# Building a minibinder for a phosphatase surface

## The two sequences and the site

The target is low molecular weight phosphotyrosine protein phosphatase 1, an enzyme that removes phosphate from tyrosine residues.

Target sequence: MVRKVLMICLGNICRSPIAEVVMVDTLEKANVKDVEVDSAAIGGWHVGNRADPRAISTLQKHGLKCTHIVRQIRKQDFSEFDYIFGMDEDNMSELRRLAPKGSKAELLMLGDFGLEKKNRIIEDPYYERGAEGFETAYQQCVVACAAFMKERLQK

The binder is an 89-residue minibinder made of helices joined by short loops.

Starting binder sequence: GEKSDEELVRELAELIAQIAEVEDEDERFRLQNQAGRLMVELMDRYIARLGYHPTRRETLKYFRELLKDAKREHPEAFNRLLRKIFGPQ

A model of the two together, with the target as the first chain:
């Protein structure tokens, strides 16, 4: 039995690629098997591109590689994935709107796992001139992915 | 070959006009995604010329000037698209 996890943000270039790579790393370090992780965008305007260079650089500083190519979320994702994660409330609103009635996927906000209430939103760092927001998102993902794995994947 | 900025701006203006006329929400969404890809390409070129990532305010100002004719002709479609692609996400 393979559990499937999909990380979502608006553009799939900043937050959800970080979350995907961090989730994979978290599972590998804990030797948790039979979990597949992907990421996708709500909007289609970055499809075919790689993640933002600042996201890639942030992950590289932590010894992680990101080779993801942006894709847009599809209706089939809601029946194929067990867990679909948004990064903020706008993502959650769009996921609820897009999800077919009765679909299998649990729609969750990643920051609801392990993070303090004031830090539960993983903010969009795109318009920052530096990489500080990318590092913040990375650190939030590390905490949240570990908590999610412990609560839902390691029973 | 790569299209010039001027060619991309012309194509984008045509897409904005189509977005303004379309009634079907699925078709409008598809056209907005197409337009967004051109805006992202123009944005990437702008970043490359600047050598740094502009703020949201600088980005919006740039596109409002770049597409001033489309904005004048189809202000509602233009403003909605701009906020969708470069607004809070």
């Amino acid at each position: 039995m393979v559990r499937k996890v999909l990380m979502i943000c608006l553009g799939n270039i900043c937050r959800s690629p970080i979350a995907e790579v961090v989730m994979v790393d978290t599972l590998e370090k804990a030797n948790v098997k039979d979990v597949e992780v992907d990421s996708a965008a709500i909007g289609g305007w970055h499809v075919g591109n790689r993640a933002d260079p600042r996201a890639i650089s942030t992950l590289q500083k932590h010894g992680l590689k990101c080779t993801h190519i942006v894709r847009q979320i599809r209706k089939q994702d809601f029946s194929e994935f067990d867990y679909i994660f948004g990064m903020d409330e706008d993502n959650m609103s769009e996921l609820r709107r897009l999800a077919p009635k009765g679909s299998k996927a649990e729609l969750l906000m990643l920051g609801d796992f392990g993070l303090e209430k004031k830090n539960r939103i993983i903010e969009d760092p795109y318009y920052e001139r530096g990489a500080e927001g990318f590092e913040t998102a990375y650190q939030q993902c590390v905490v949240a992915c570990a908590a999610f794995m412990k609560e839902r994947l390691q029973k | 070959g790569e299209k010039s900025d001027e060619e991309l701006v012309r194509e984008l203006a045509e897409l904005i006009a189509q977005i303004a006329e379309v009634e079907d929400e699925d078709e409008r969404f598809r056209l907005q995604n197409q337009a967004g890809r051109l805006m992202v390409e123009l944005m990437d070129r702008y970043i490359a010329r600047l050598g740094y990532h502009p703020t949201r305010r600088e980005t919006l100002k740039y596109f409002r000037e770049l597409l001033k004719d489309a904005k004048r002709e189809h202000p509602e479609a233009f403003n909605r698209l701009l906020r969708k692609i470069f607004g809070p996400q």

Every structure and every binding outcome here comes from computation; nothing has been measured in a laboratory.

The site on the target has three neighbouring parts. One is a turn running from Ile42 through Gly43 and Gly44 to Trp45 and His46. Another is the loop holding Tyr126, Tyr127 and Arg129, with Arg54 close by. The third is a helix that presents Glu94 and Arg97.

In the starting model, the binder's helix 2 covers the turn: Asn33 hydrogen-bonds to the backbone of Gly44, Arg37 lies against Trp45, and Val40 touches Trp45 and His46. The loop residue His53 and the helix 3 residue Arg56 meet the target's tyrosines, while Glu58 forms a salt bridge with Arg129. On helix 4, Lys84 and Ile85 rest on Trp45, and Phe86 reaches Tyr127. This design is the first current lead.

## Around the target's tyrosine loop

True or false: with Thr55→Ser, the binder no longer binds the target as well as the current lead. False; it is predicted to bind about equally well. Thr55 sits in the loop before helix 3, with only slight contact to the target's Tyr127 and Arg129. Ser55 keeps the hydroxyl, loses a methyl group, and grazes Tyr127 alone. With so little contact at stake, a small change is perhaps unsurprising. The lead stays as it was.

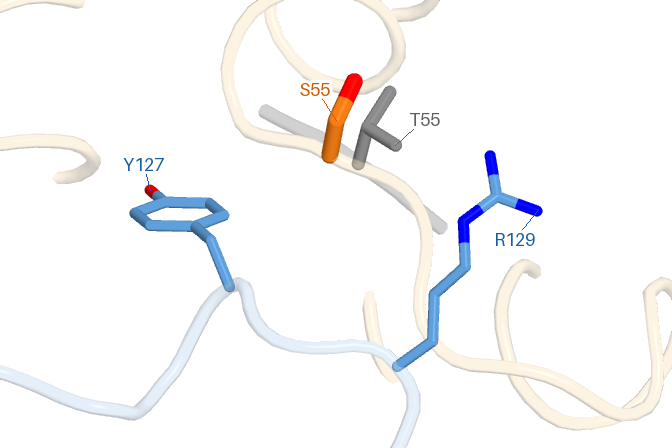
Close-up of Thr55→Ser beside the target's Tyr127 and Arg129, with the old side chain in gray, the new one in orange and the target's residues in blue. Each close-up shows one of several predicted models, with close polar atoms joined by dashes; the text goes by what most predictions agree on, which may be fewer bonds.

Could Met43→Glu, on helix 2, weaken the interaction with the target? Yes, the prediction is that it does. Met43 only skims Tyr126, whereas Glu43 lies against that ring and adds a hydrogen bond to Tyr127. Meanwhile, the backbone hydrogen bond from the binder's Phe86 to Tyr127 disappears. The contacts show a trade, but do not settle why the balance is unfavourable. The substitution is dropped.

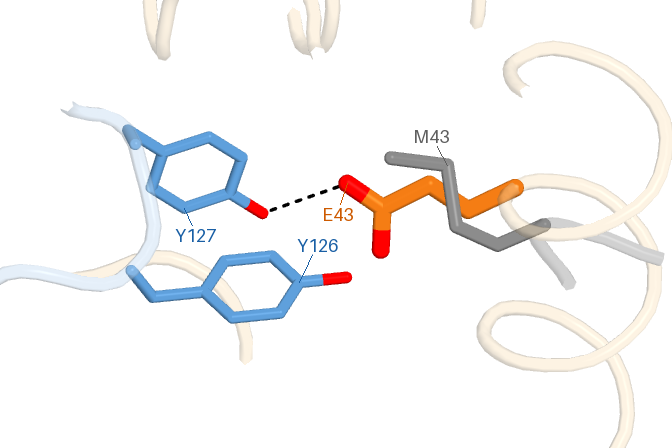
Close-up of Met43→Glu, with the target's Tyr126 and Tyr127.

Is this binder improved by Phe86→Ile, near the end of helix 4? It appears so; predicted binding is better. Phe86 covers Tyr127 and hydrogen-bonds to it through its own backbone. Ile86 still covers Tyr127, but without that bond. The gain therefore comes despite a lost contact; a plausible reason is that a smaller, still greasy side chain suits this spot. Ile86 joins the current lead.

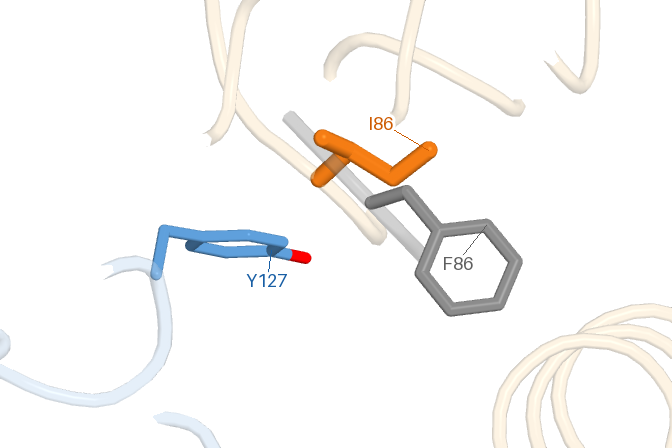
Close-up of Phe86→Ile at the target's Tyr127.

If Met43→Phe were adopted, would it be worth keeping for binding purposes? No, predicted binding declines with it. Against the new lead, Met43 makes only light contact with Tyr126 and Tyr127, while Phe43 presses on both rings. More aromatic contact might sound helpful, yet the prediction goes the other way, and the contacts do not explain it. Met43 remains.

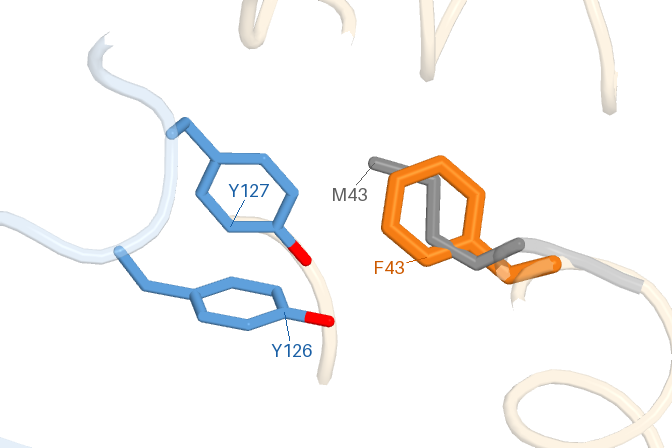
Close-up of Met43→Phe, with the target's Tyr126 and Tyr127.

What does Thr55→Leu do to how well the binder recognises the target? Predicted recognition looks essentially the same. The longer, greasy Leu55 settles against Arg129, where Thr55 had little hold. Elsewhere, Arg37 loses its hydrogen bond to the backbone of Gly44, and His53 loses its contact with Tyr126. Gains and losses may simply offset each other. The lead does not change.

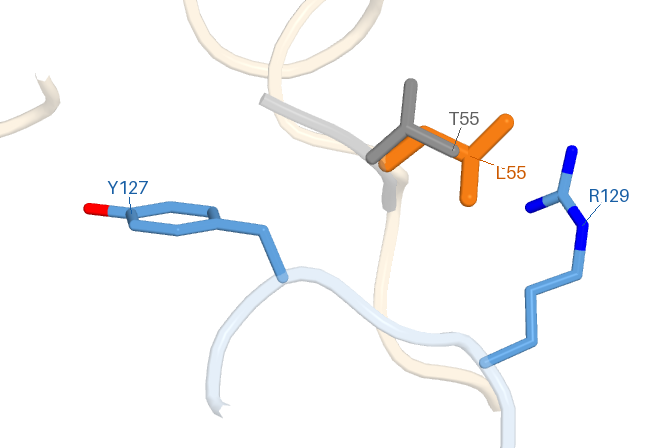
Close-up of Thr55→Leu beside the target's Tyr127 and Arg129.

## From the glycine turn to Arg54

True or false: with Asn33→Tyr, the binder no longer binds the target as well as the current lead. True, it is predicted to bind less well. Asn33, on helix 2, uses its side chain to hydrogen-bond to the backbone of Gly44. Tyr33 rests on Gly44 without that bond, and a new one from Arg37 to the backbone of Val47 does not rescue the design. Losing the compact amide's hydrogen bond is a likely cause. Asn33 stays.

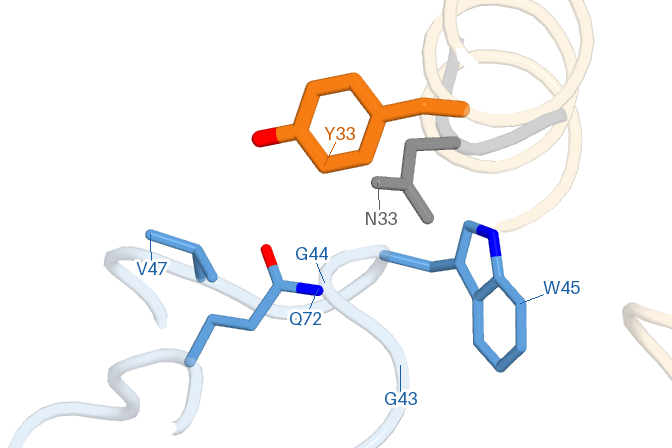
Close-up of Asn33→Tyr at the target's Gly43, Gly44, Trp45, Val47 and Gln72.

Could Thr59→Leu, on helix 3, weaken the interaction with the target? Yes, and the predicted loss is large. Both side chains lie against Tyr127, so the direct contact looks much alike. Farther off, Gly87 gains a backbone hydrogen bond to Tyr127, while Arg37 loses its bond to the backbone of Gly44. These shifts do not account for so large a drop, though Leu is bulkier and lacks Thr's hydroxyl, which may matter. Thr59 is kept.

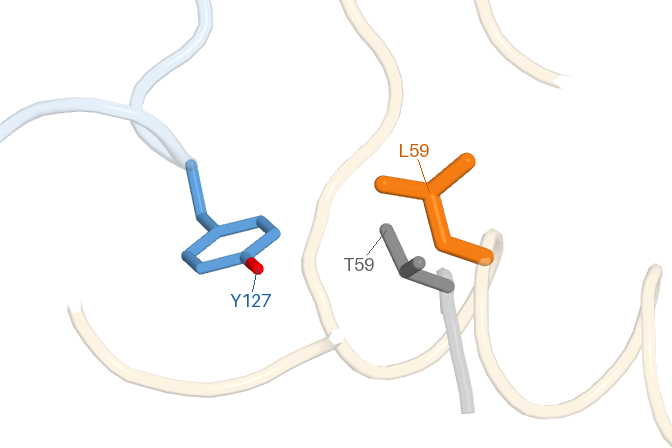
Close-up of Thr59→Leu at the target's Tyr127.

Is this binder improved by His53→Ala? It appears not; predicted binding is far worse. His53 sits in the loop before helix 3, where it hydrogen-bonds to Arg54 and touches Arg54, Tyr126 and Arg129. The model cannot place Ala53 reliably, so its own contacts are best left unread. Still, Ala has no polar group in its side chain to replace the hydrogen bond, a probable part of the cost. His53 remains in the lead.

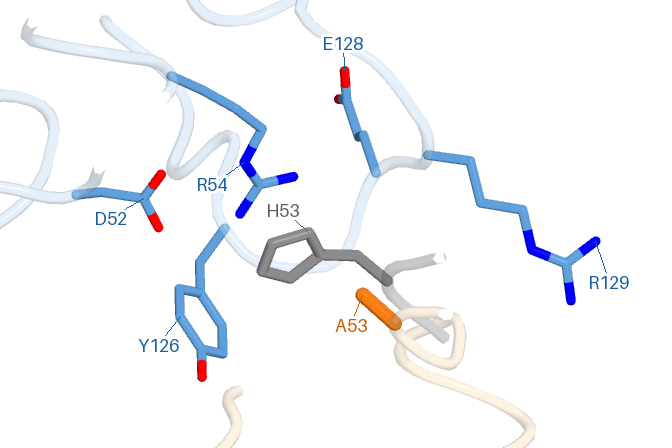
Close-up of His53→Ala, with the target's Asp52, Arg54, Tyr126, Glu128 and Arg129.

## Helix 4 over Trp45, and the facing loop

If Lys84→Arg were adopted, would it be worth keeping for binding purposes? Yes, predicted binding improves with it. On helix 4, Lys84 makes only light contact with Leu10 and Trp45. Arg84 keeps the positive charge but settles firmly against Trp45. Arginine's broader, flat charged group probably suits an aromatic surface better than lysine's slimmer end. Arg84 enters the current lead, alongside Ile86.

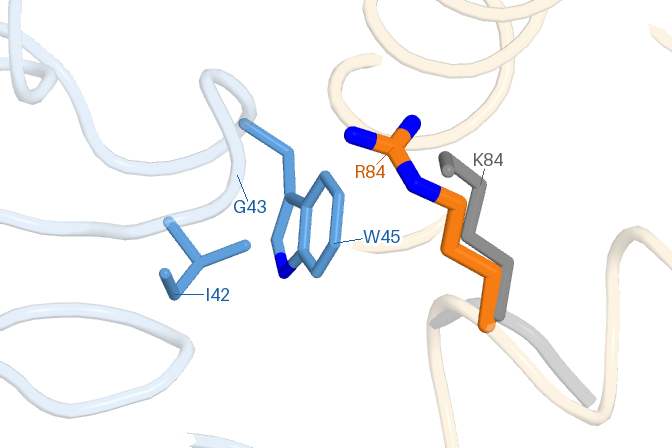
Close-up of Lys84→Arg, with the target's Ile42, Gly43 and Trp45.

How does His53→Met affect the way the binder recognises the target? Predicted recognition suffers badly. Met53 finds plenty to touch, namely Tyr126, Tyr127 and Arg129, and the binder's Met43 also gains contact with Tyr127. What goes missing is His53's contact with Arg54, including the hydrogen bond. As with Ala, the absence of a suitable polar group is a likely reason, and extra greasy contact does not make up for it. His53 stays again.

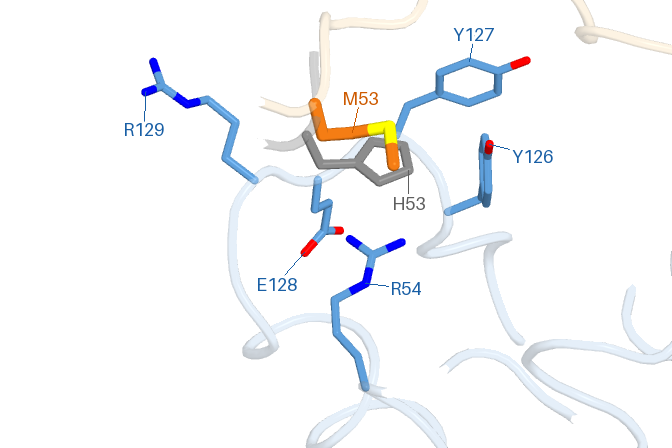
Close-up of His53→Met, with the target's Arg54, Tyr126, Tyr127, Glu128 and Arg129.

True or false: with Ile85→Leu, the binder no longer binds the target as well as the current lead. True; it is predicted to bind far less well. Ile85 and Leu85 are equally greasy, have the same number of atoms, and both rest on Trp45. Only the branching of the side chain differs. Shape may therefore matter here, but the listed contacts do not show how. The lead keeps Ile85.

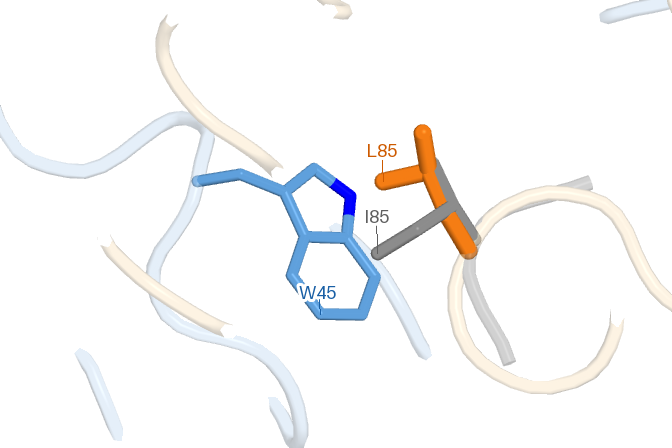
Close-up of Ile85→Leu against the target's Trp45.

Could Arg56→Phe, on helix 3, weaken the interaction with the target? Yes, by a large margin in the prediction. Arg56 and Phe56 both lie against Tyr127, and with Phe56 in place, His53 even gains a hydrogen bond to Tyr126 and contact with Tyr127. The visible contacts thus fail to explain the fall. The clearest chemical difference is the lost positive charge, which may be what counts. Arg56 is retained.

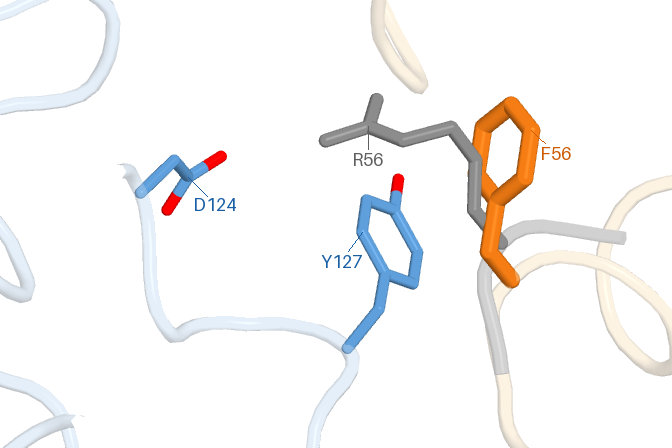
Close-up of Arg56→Phe, with the target's Asp124 and Tyr127.

## The Glu94 and Arg97 edge, and back to the tyrosines

Is this binder improved by Phe29→Glu, on helix 2? It appears so; predicted binding is better. Phe29 lies against Arg97, while Glu29 holds no steady contact with the target. Elsewhere, Arg84 gains a salt bridge with Glu94, though it also comes near the like-charged Arg97. A negative charge in the neighbourhood of Arg97 may help even without a fixed partner, but that remains a guess. Glu29 joins Arg84 and Ile86 in the current lead.

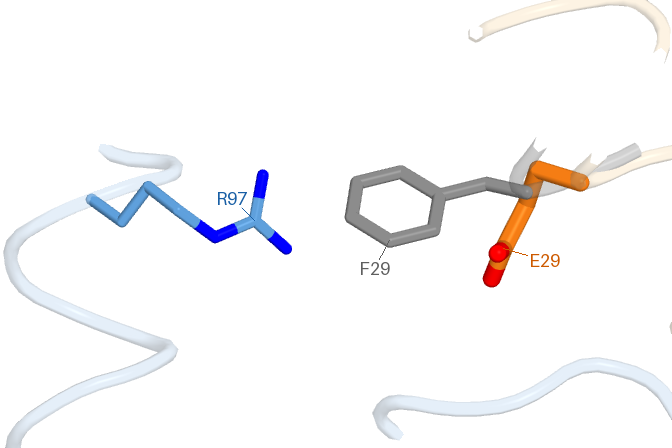
Close-up of Phe29→Glu near the target's Arg97.

If Met43→Glu were adopted in this new setting, would it be worth keeping for binding purposes? Not especially; predicted binding barely changes. Glu43 gains a hydrogen bond to Tyr126 and rests on it, but His53 loses its own bond to that residue's backbone. One polar contact seems to be exchanged for another. The same substitution looked harmful in the original design, so its effect appears to depend on the surroundings. Met43 stays.

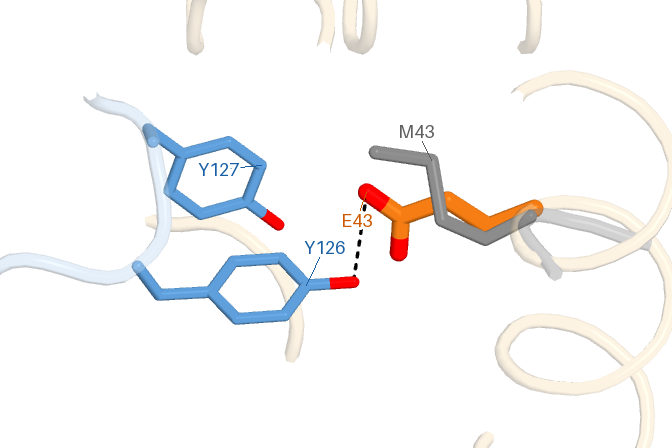
Close-up of Met43→Glu in the later lead, with the target's Tyr126 and Tyr127.

And Thr55→Ser, tried again here: how does it affect recognition of the target? Predicted recognition is essentially unchanged. Thr55 now rests on Arg129, whereas Ser55 only brushes Tyr127, and the salt bridge between Glu58 and Arg129 is lost. Why losing it costs so little is not clear from the contacts. The lead keeps Thr55.

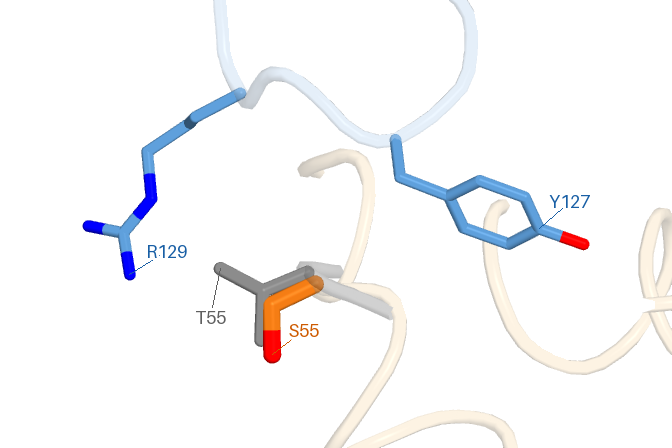
Close-up of Thr55→Ser in the later lead, with the target's Tyr127 and Arg129.

True or false: with Ile86→Phe, the binder no longer binds the target as well as the current lead. True, it is predicted to bind less well. Phe86 regains its backbone hydrogen bond to Tyr127, His53 touches Tyr127 too, and Gln89 reaches Leu10 and Asp124. Against these gains, Arg84 loses its salt bridge with Glu94. The smaller Ile again seems the better fit at this position. The substitution is not adopted.

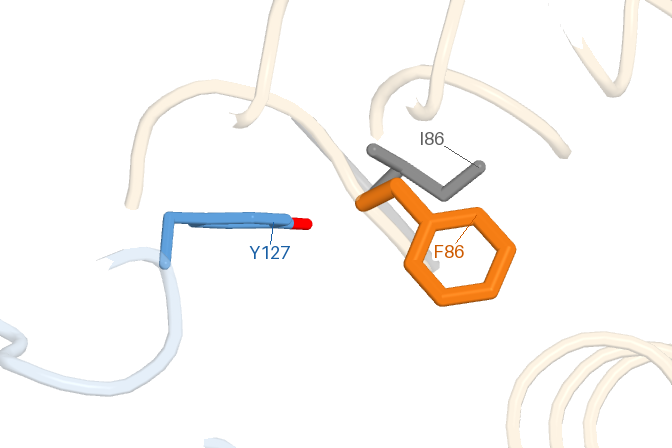
Close-up of Ile86→Phe at the target's Tyr127.

## The best design

The overall best is the lead carrying Phe29→Glu/Lys84→Arg/Phe86→Ile. It is predicted to bind far better than the starting design, and its modelled interface is confident.

Final binder sequence: GEKSDEELVRELAELIAQIAEVEDEDERERLQNQAGRLMVELMDRYIARLGYHPTRRETLKYFRELLKDAKREHPEAFNRLLRRIIGPQ

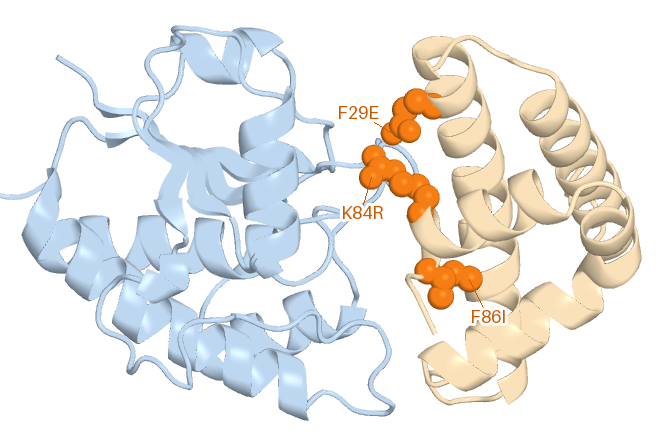
The whole final complex, with the target in pale blue, the binder in pale orange, and the side chains that differ from the start as orange spheres.

## What this target wants from a binder

At the glycine turn, the predictions favor a compact side chain that can hydrogen-bond to the backbone of Gly44, as Asn33 does; the larger Tyr is worse. Over Trp45, they favor Arg at position 84 and Ile at 85, where even Leu is costly.

Facing Arg54 and the tyrosine loop, His53 looks central: Ala and Met both fare far worse. Against Tyr127, the predictions favor Arg56, Thr59 and a modest greasy residue, Ile86, over the bulkier Phe. Position 43 gains nothing from Phe or Glu, although the penalty for Glu fades in the later lead. Position 55 tolerates Ser and Leu.

Near Arg97, Glu29 is favored over Phe, for reasons that remain uncertain. Arg37, Val40 and Glu58 also touch the target but were never substituted, so their importance is untested.

What to avoid is filling space for its own sake. Several substitutions here keep or add contacts and are still predicted to weaken binding, so polarity, charge and shape deserve as much attention as the amount of surface covered.